User: The target is a carrier domain-containing protein from Candidatus Paceibacterota: MTAAAAILAQVSNTIAEITGNDIEEVVAEALFEDDLGMSELELEKVIRTLNKKLGINLQLETVLSEGIEDVGALAQMVAEETELG

The starting minibinder is: NEELSDEEIARIIIKYQEIAEEIESIEDAIRAIIDLEKQGVPEEELRIAAIIFLEALLEKLEEENQ

Here is the predicted structure of the unmutated complex.
Amino acid sequence: MTAAAAILAQVSNTIAEITGNDIEEVVAEALFEDDLGMSELELEKVIRTLNKKLGINLQLETVLSEGIEDVGALAQMVAEETELG
Amino acid sequence: NEELSDEEIARIIIKYQEIAEEIESIEDAIRAIIDLEKQGVPEEELRIAAIIFLEALLEKLEEENQ
Repeated sequence: MTAAAAILAQVSNTIAEITGNDIEEVVAEALFEDDLGMSELELEKVIRTLNKKLGINLQLETVLSEGIEDVGALAQMVAEETELG
Repeated sequence: NEELSDEEIARIIIKYQEIAEEIESIEDAIRAIIDLEKQGVPEEELRIAAIIFLEALLEKLEEENQ
């Protein structure tokens, strides 16, 4: 079982918890705004929660500037950040 | 792994996480896997579920030992 898969599961769970979406809707291809109705405030909360759970330090500004718009892209960025520890 | 995508494995992790939280012994893990096999769950999914259950059990045991 790969670390990337575990991270994608964690990101998906965190998004579902904060936004209230069913976990079945939080698929890798799901767009934060158009598919999940996620606000920027909710995205910030997701990032803060992931930082705490995983011991990383992602910034909302970095996520936005990199054009991260879906669940899978965020999970990939998180995975890369955990490797740089 | 190479045969299942990370997305497919992530879905399996999500699917079994509630059962994994209930696993408190090797017996629990074995019974859970047998029940899933009887339901017709594919063998590759059963292998991943078994890993998930055992990892959850190890985490509980580590918490007890500090």

Where do they meet?

Reply: On the binder's first helix, Ile9, Ala10, Ile13 and Ile14 cover a patch including target Met1, Ala5, Leu8 and Ala9, while binder Asp6, Arg11 and Gln17 make hydrogen bonds. Ile52, on the binder's third helix, also touches target Met1. All structures and binding outcomes here are computed estimates, not measurements.

User: Does p.Glu45Asp/p.Ile51Met hurt binding?

Reply: Yes, predicted binding suffers greatly. On the binder's third helix, Glu45 has no lasting contact and Ile51 only grazes target Met1. The variant cannot be placed reliably, which those sparse contacts don't explain.

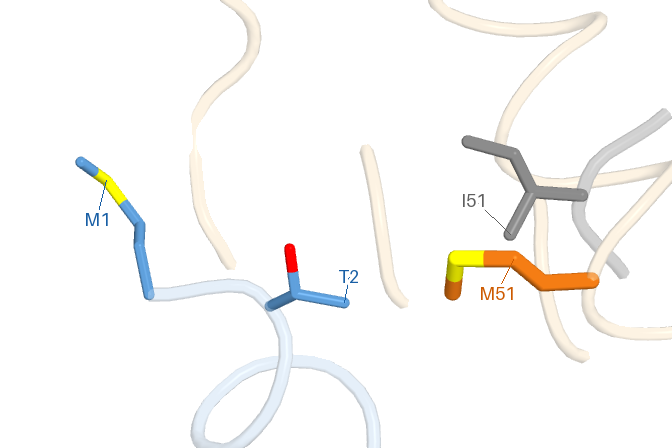
The p.Ile51Met change near target Met1 and Thr2, with the old side chain gray, the new one orange and target residues blue. In every panel, a dashed line is a polar contact in that particular model; the text goes by what most predictions agree on, which may be fewer bonds.

User: Rate p.Asp6Asn/p.Ile52Phe as positive, negative or null for affinity.

Reply: Negative, by prediction. Binder Asn6 keeps the hydrogen bond to target Thr2 but loses target Ala4, and Phe52 still meets target Met1. Lost charge or added bulk could be responsible.

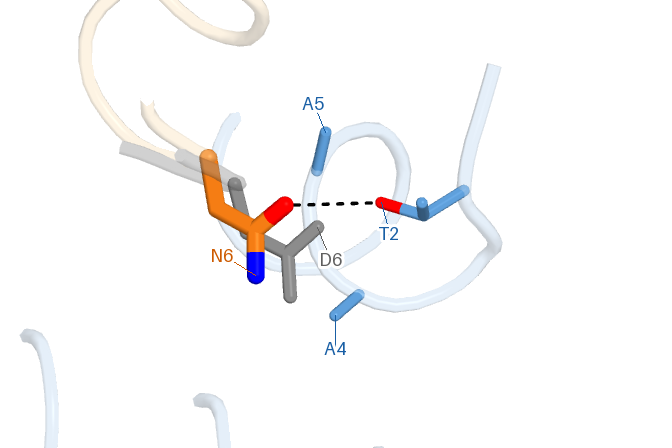
The p.Asp6Asn change beside target Thr2, Ala4 and Ala5.

User: Summarise the binding consequence of p.Glu7Asp/p.Ile9His/p.Ile14Leu.

Reply: Sharply reduced predicted binding, with no dependable placement. In the baseline, these first-helix residues rest on target Leu8, Ala5 and Ala9, respectively, among others. Polar histidine may suit that nonpolar surface poorly, but its effect isn't isolated.

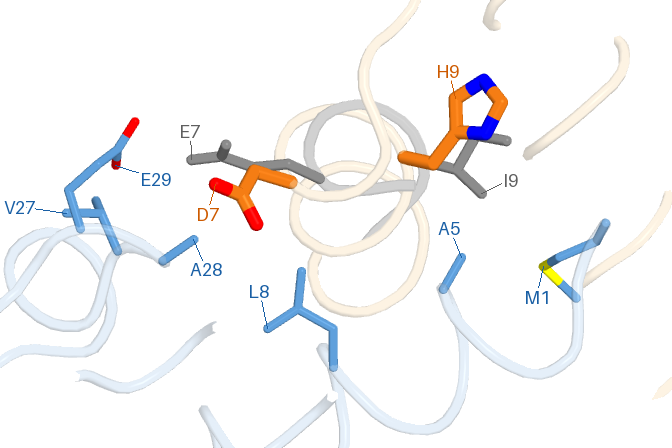
The p.Glu7Asp/p.Ile9His changes overlaid on the baseline pose, near target Met1, Ala5, Leu8 and Ala28.

User: Does p.Glu2Ser/p.Glu21Lys help or hurt?

Reply: It helps in the model and becomes the baseline. Neither binder position, 2 in a loop or 21 on the first helix, holds a steady contact before or after. Reducing negative charge may ease the approach to this acidic target.

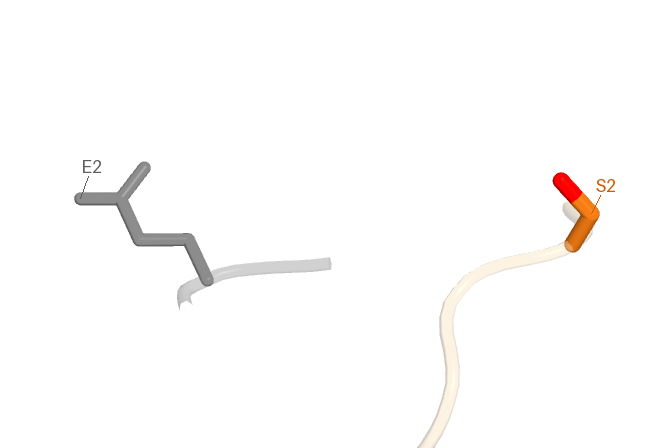
The p.Glu2Ser change, with the old binder overlaid on the new pose and no target residue nearby.

User: Does p.Ala10Val/p.Ile14Lys make the binder stickier?

Reply: No, it is predicted to be far less sticky, with no trustworthy pose. Binder Ala10 fits against target Leu8 and Ala9, and Ile14 against target Ala9 and Ile23. Valine may crowd this patch, and lysine may bury a charge.

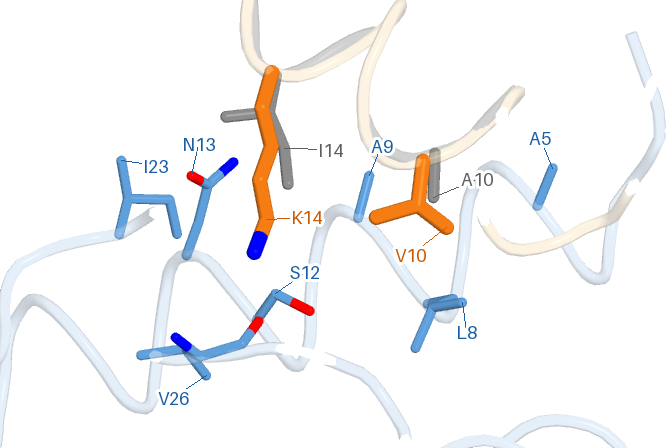
The p.Ala10Val/p.Ile14Lys changes overlaid on the baseline pose, near target Leu8, Ala9 and Ile23.

User: Does p.Glu44Ala/p.Glu45Asp/p.Ile48Val hurt binding?

Reply: Yes, modelled binding weakens. The binder shifts, bringing these largely idle third-helix positions onto the target's first residues, where Asp45 hydrogen-bonds to the backbone of target Ala4, Ala5 and Ala6. However, binder Asp6 loses target Thr2 and Ile13 loses target Met1 and Ala5, perhaps outweighing the gains.

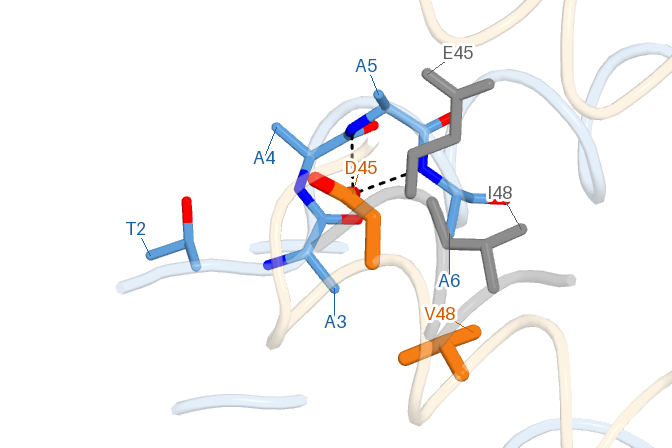
The p.Glu45Asp/p.Ile48Val changes near target Ala3 to Ala6, with the old binder overlaid on the new pose.

User: How does p.Ile14Lys/p.Ile52His rate for affinity?

Reply: Strongly negative, by prediction, with no reliable placement. Both changes put polar groups where binder isoleucines cover nonpolar residues: target Ala9 and Ile23, and target Met1. Lysine at 14 is again suspect, though again it has company.

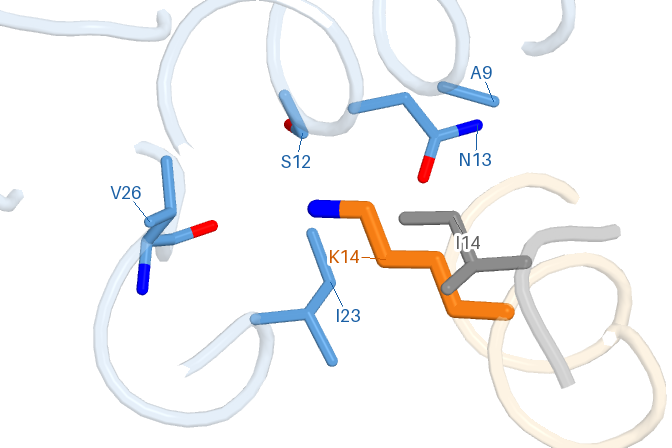
The p.Ile14Lys change overlaid on the baseline pose, near target Ala9, Asn13 and Ile23.

User: What is the binding consequence of p.Asp28Glu/p.Glu44Ala/p.Glu45Asp?

Reply: Reduced predicted binding. Position 28, on the binder's second helix, stays out of contact. The pose shifts again, with Ala44 reaching target Ala3 and Asp45 bonding to the backbone of target Ala5 and Ala6. First-helix contacts with target Met1, Thr2 and Ala28 are lost, which may be the cost.

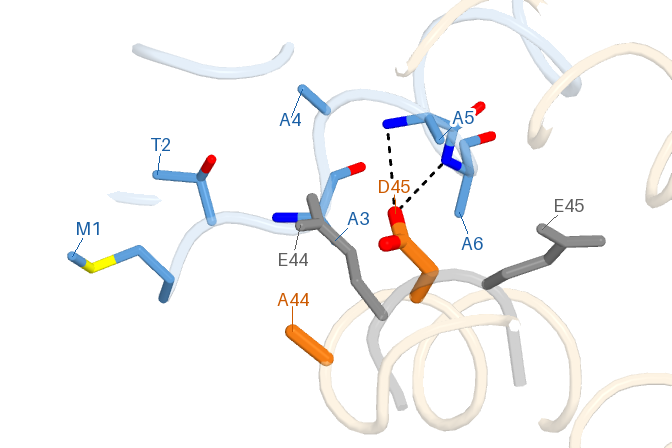
The p.Glu44Ala/p.Glu45Asp changes near target Met1 to Ala6, with the old binder overlaid on the new pose.

User: Does p.Ile23Ala/p.Glu45Asp/p.Ile52Val help or hurt?

Reply: It helps predicted binding, and all three changes join the baseline. Binder Asp45 again bonds to the backbone of target Ala5 and Ala6, plausibly capping the exposed amides at the start of that helix. As the pose shifts, Val52 meets target Gln10 instead of Met1, and binder Gln17 bonds to the same glutamine. Binder Ala23, in a loop, makes no lasting contact. Since Asp45 also appears in weaker variants, its value probably depends on the accompanying changes.

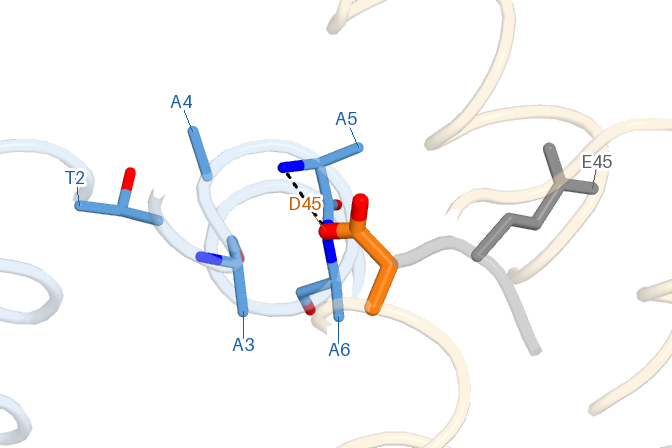
The p.Glu45Asp change near target Ala3, Ala5 and Ala6, with the old binder overlaid on the new pose.

User: Does p.Asp6Val/p.Ile48Val make it stickier?

Reply: No, much less sticky in the model. Binder Val6 keeps target Ala5 and adds Ala4, while Val48 keeps target Ala6 and adds Ala3. The contacts don't account for the drop.

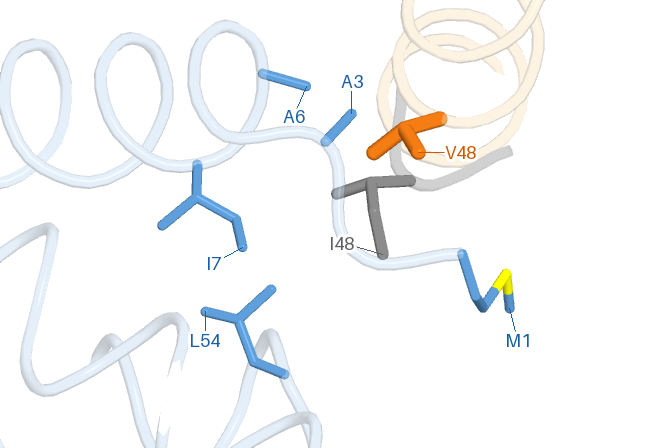
The p.Ile48Val change beside target Ala3 and Ala6.

User: Does p.Asp6Asn/p.Glu7Lys/p.Glu44Ile hurt binding?

Reply: Yes, the predicted loss is large, and no convincing pose emerges. In the baseline, Asp6 touches target Ala5, Glu7 bonds to the backbone of target Ala28, and Glu44 lies against target Met1 and Ala3. Lysine might seem a better neighbour for target Glu29, but disturbing those contacts may cost more.

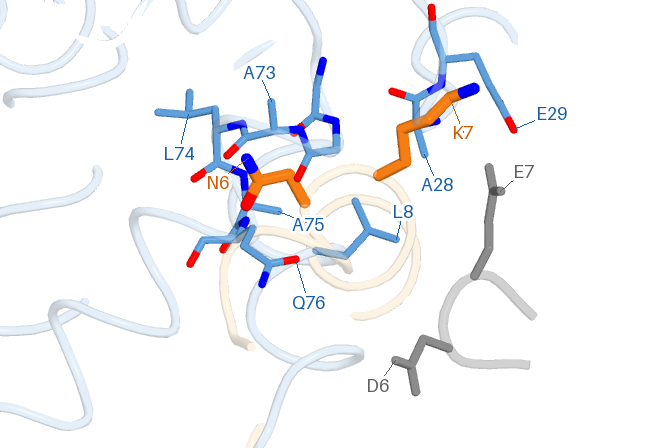
The p.Asp6Asn/p.Glu7Lys changes overlaid on the baseline pose, near target Leu8, Ala28 and Glu29.

User: Rate p.Glu44Ala/p.Ile48Val for affinity.

Reply: Strongly negative, as computed. Binder Ala44 keeps target Ala3 but loses Met1, Val48 adds target Ala3, and Ile14 slips off target Asn13. The shorter side chains may let the binder settle less favorably, though neither can be blamed alone.

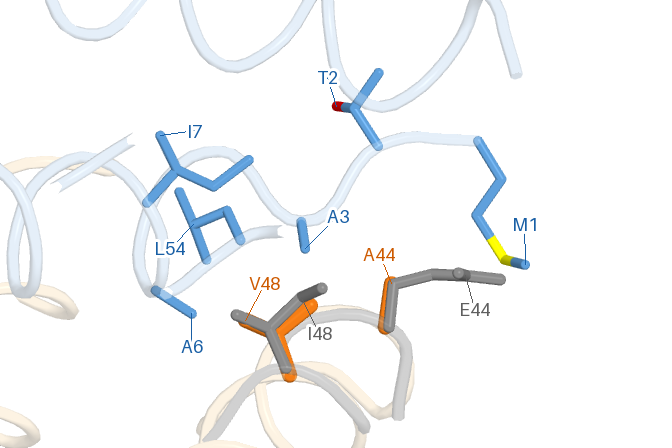
The p.Glu44Ala/p.Ile48Val changes beside target Met1, Ala3 and Ala6.

User: Summarise what p.Ile9Ala/p.Ile26Pro does to binding.

Reply: Predicted binding is reduced. Binder Ile9 rests on target Ala5, which alanine scarcely reaches, and binder Asp6 loses that contact too. Pro26 makes no steady contact but could distort the binder's second helix.

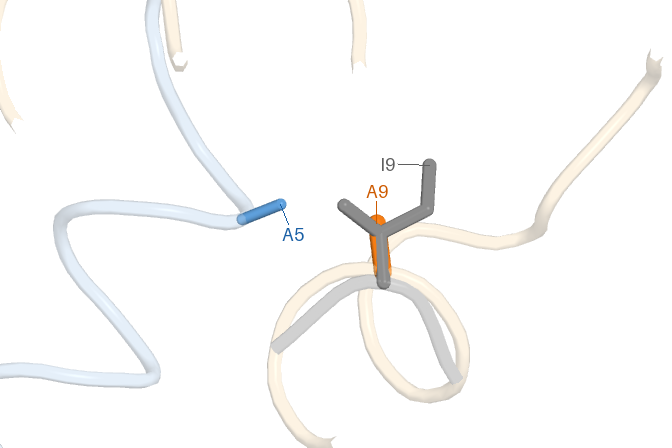
The p.Ile9Ala change beside target Ala5.

User: Does p.Glu7Ser/p.Asp45Trp help or hurt?

Reply: It hurts badly in the prediction. Binder Ser7 only brushes target Leu8 and Ala28, and Trp45 loses aspartate's hold on the target helix as the pose shifts. Losing backbone hydrogen bonds at both sites is a likely cause.

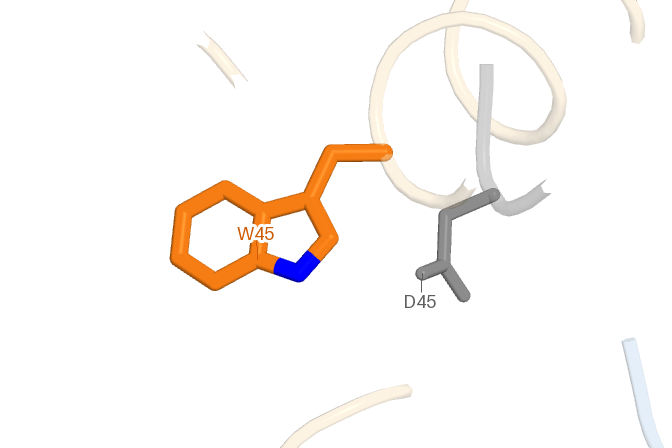
The p.Asp45Trp change, with the old binder overlaid on the new pose and no target residue nearby.

User: Does p.Glu7Asp/p.Val52Asn make the binder stickier?

Reply: No, it is expected to be far less sticky. The shorter Asp7 loses target Leu8 and Ala28 yet stays near the like charge of target Glu29. Binder Asn52 replaces packing with a hydrogen bond to target Gln10, while binder Gln17 loses its own bond there. Reach at position 7 may therefore matter.

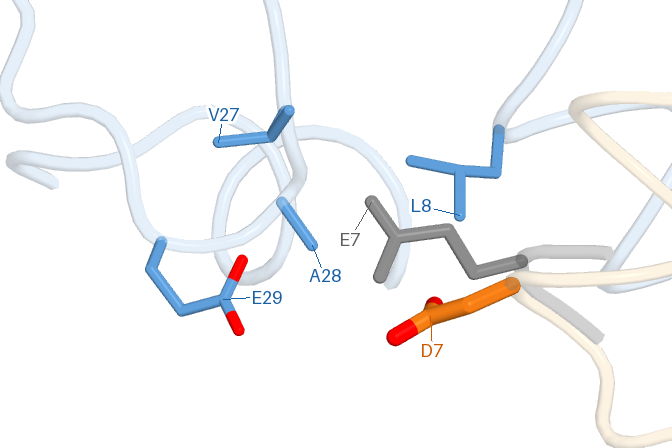
The p.Glu7Asp change beside target Leu8, Ala28 and Glu29.

User: Does p.Asp6Ala/p.Glu59Leu hurt binding?

Reply: Yes, computed binding falls steeply. Binder Ala6 only skims target Ala5, where aspartate packs, and Leu59 on the third helix loses glutamate's faint contact with target Lys52. Such small differences don't fully explain the fall.

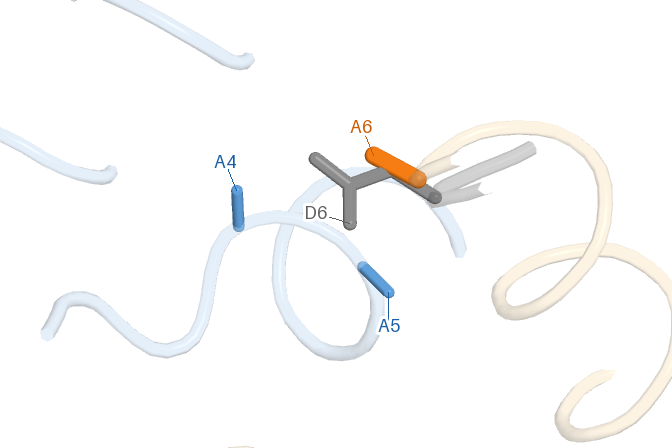
The p.Asp6Ala change beside target Ala4 and Ala5.

User: Which design is best overall?

Reply: The one carrying p.Glu2Ser/p.Glu21Lys/p.Ile23Ala/p.Glu45Asp/p.Ile52Val, which has a confidently modelled interface and is predicted to bind far better than the start: NSELSDEEIARIIIKYQEIAKEAESIEDAIRAIIDLEKQGVPEEDLRIAAIVFLEALLEKLEEENQ

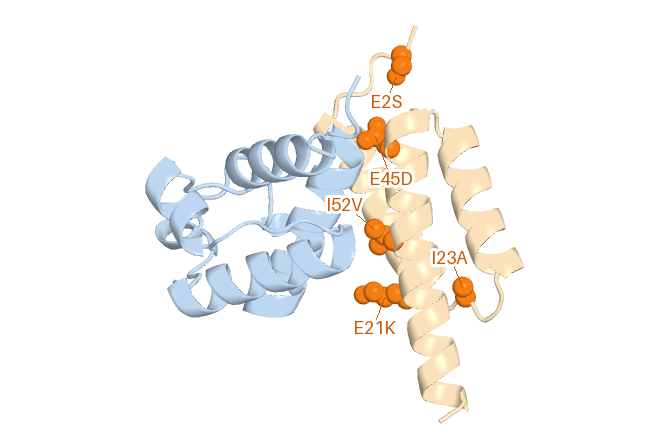
The final complex, with the target pale blue, the binder pale orange and side chains that differ from the start as orange spheres.

User: What does this target want from a binder?

Reply: The predictions favor a nonpolar first-helix face, with small Ala10 among Ile9, Ile13 and Ile14, over target Ala5, Ala6, Leu8, Ala9 and Ile23. Long polar side chains surround it. Binder Glu7 reaches the backbone of target Ala28, and Arg11 that of target Ile23 and Val26. Gln17 bonds to target Gln10 and Asn13, and in the final pose Lys21 forms a salt bridge with target Glu17.

On the binder's third helix, they favor Asp45 against the start of the target helix, supported by Glu44 and Ile48, with compact Val52 on target Gln10.

They disfavor variants that replace binder Asp6, shorten Glu7, Ile9, Glu44 or Ile48, or put lysine at 14 or tryptophan at 45. Every variant combines changes, so each single-position preference remains an inference.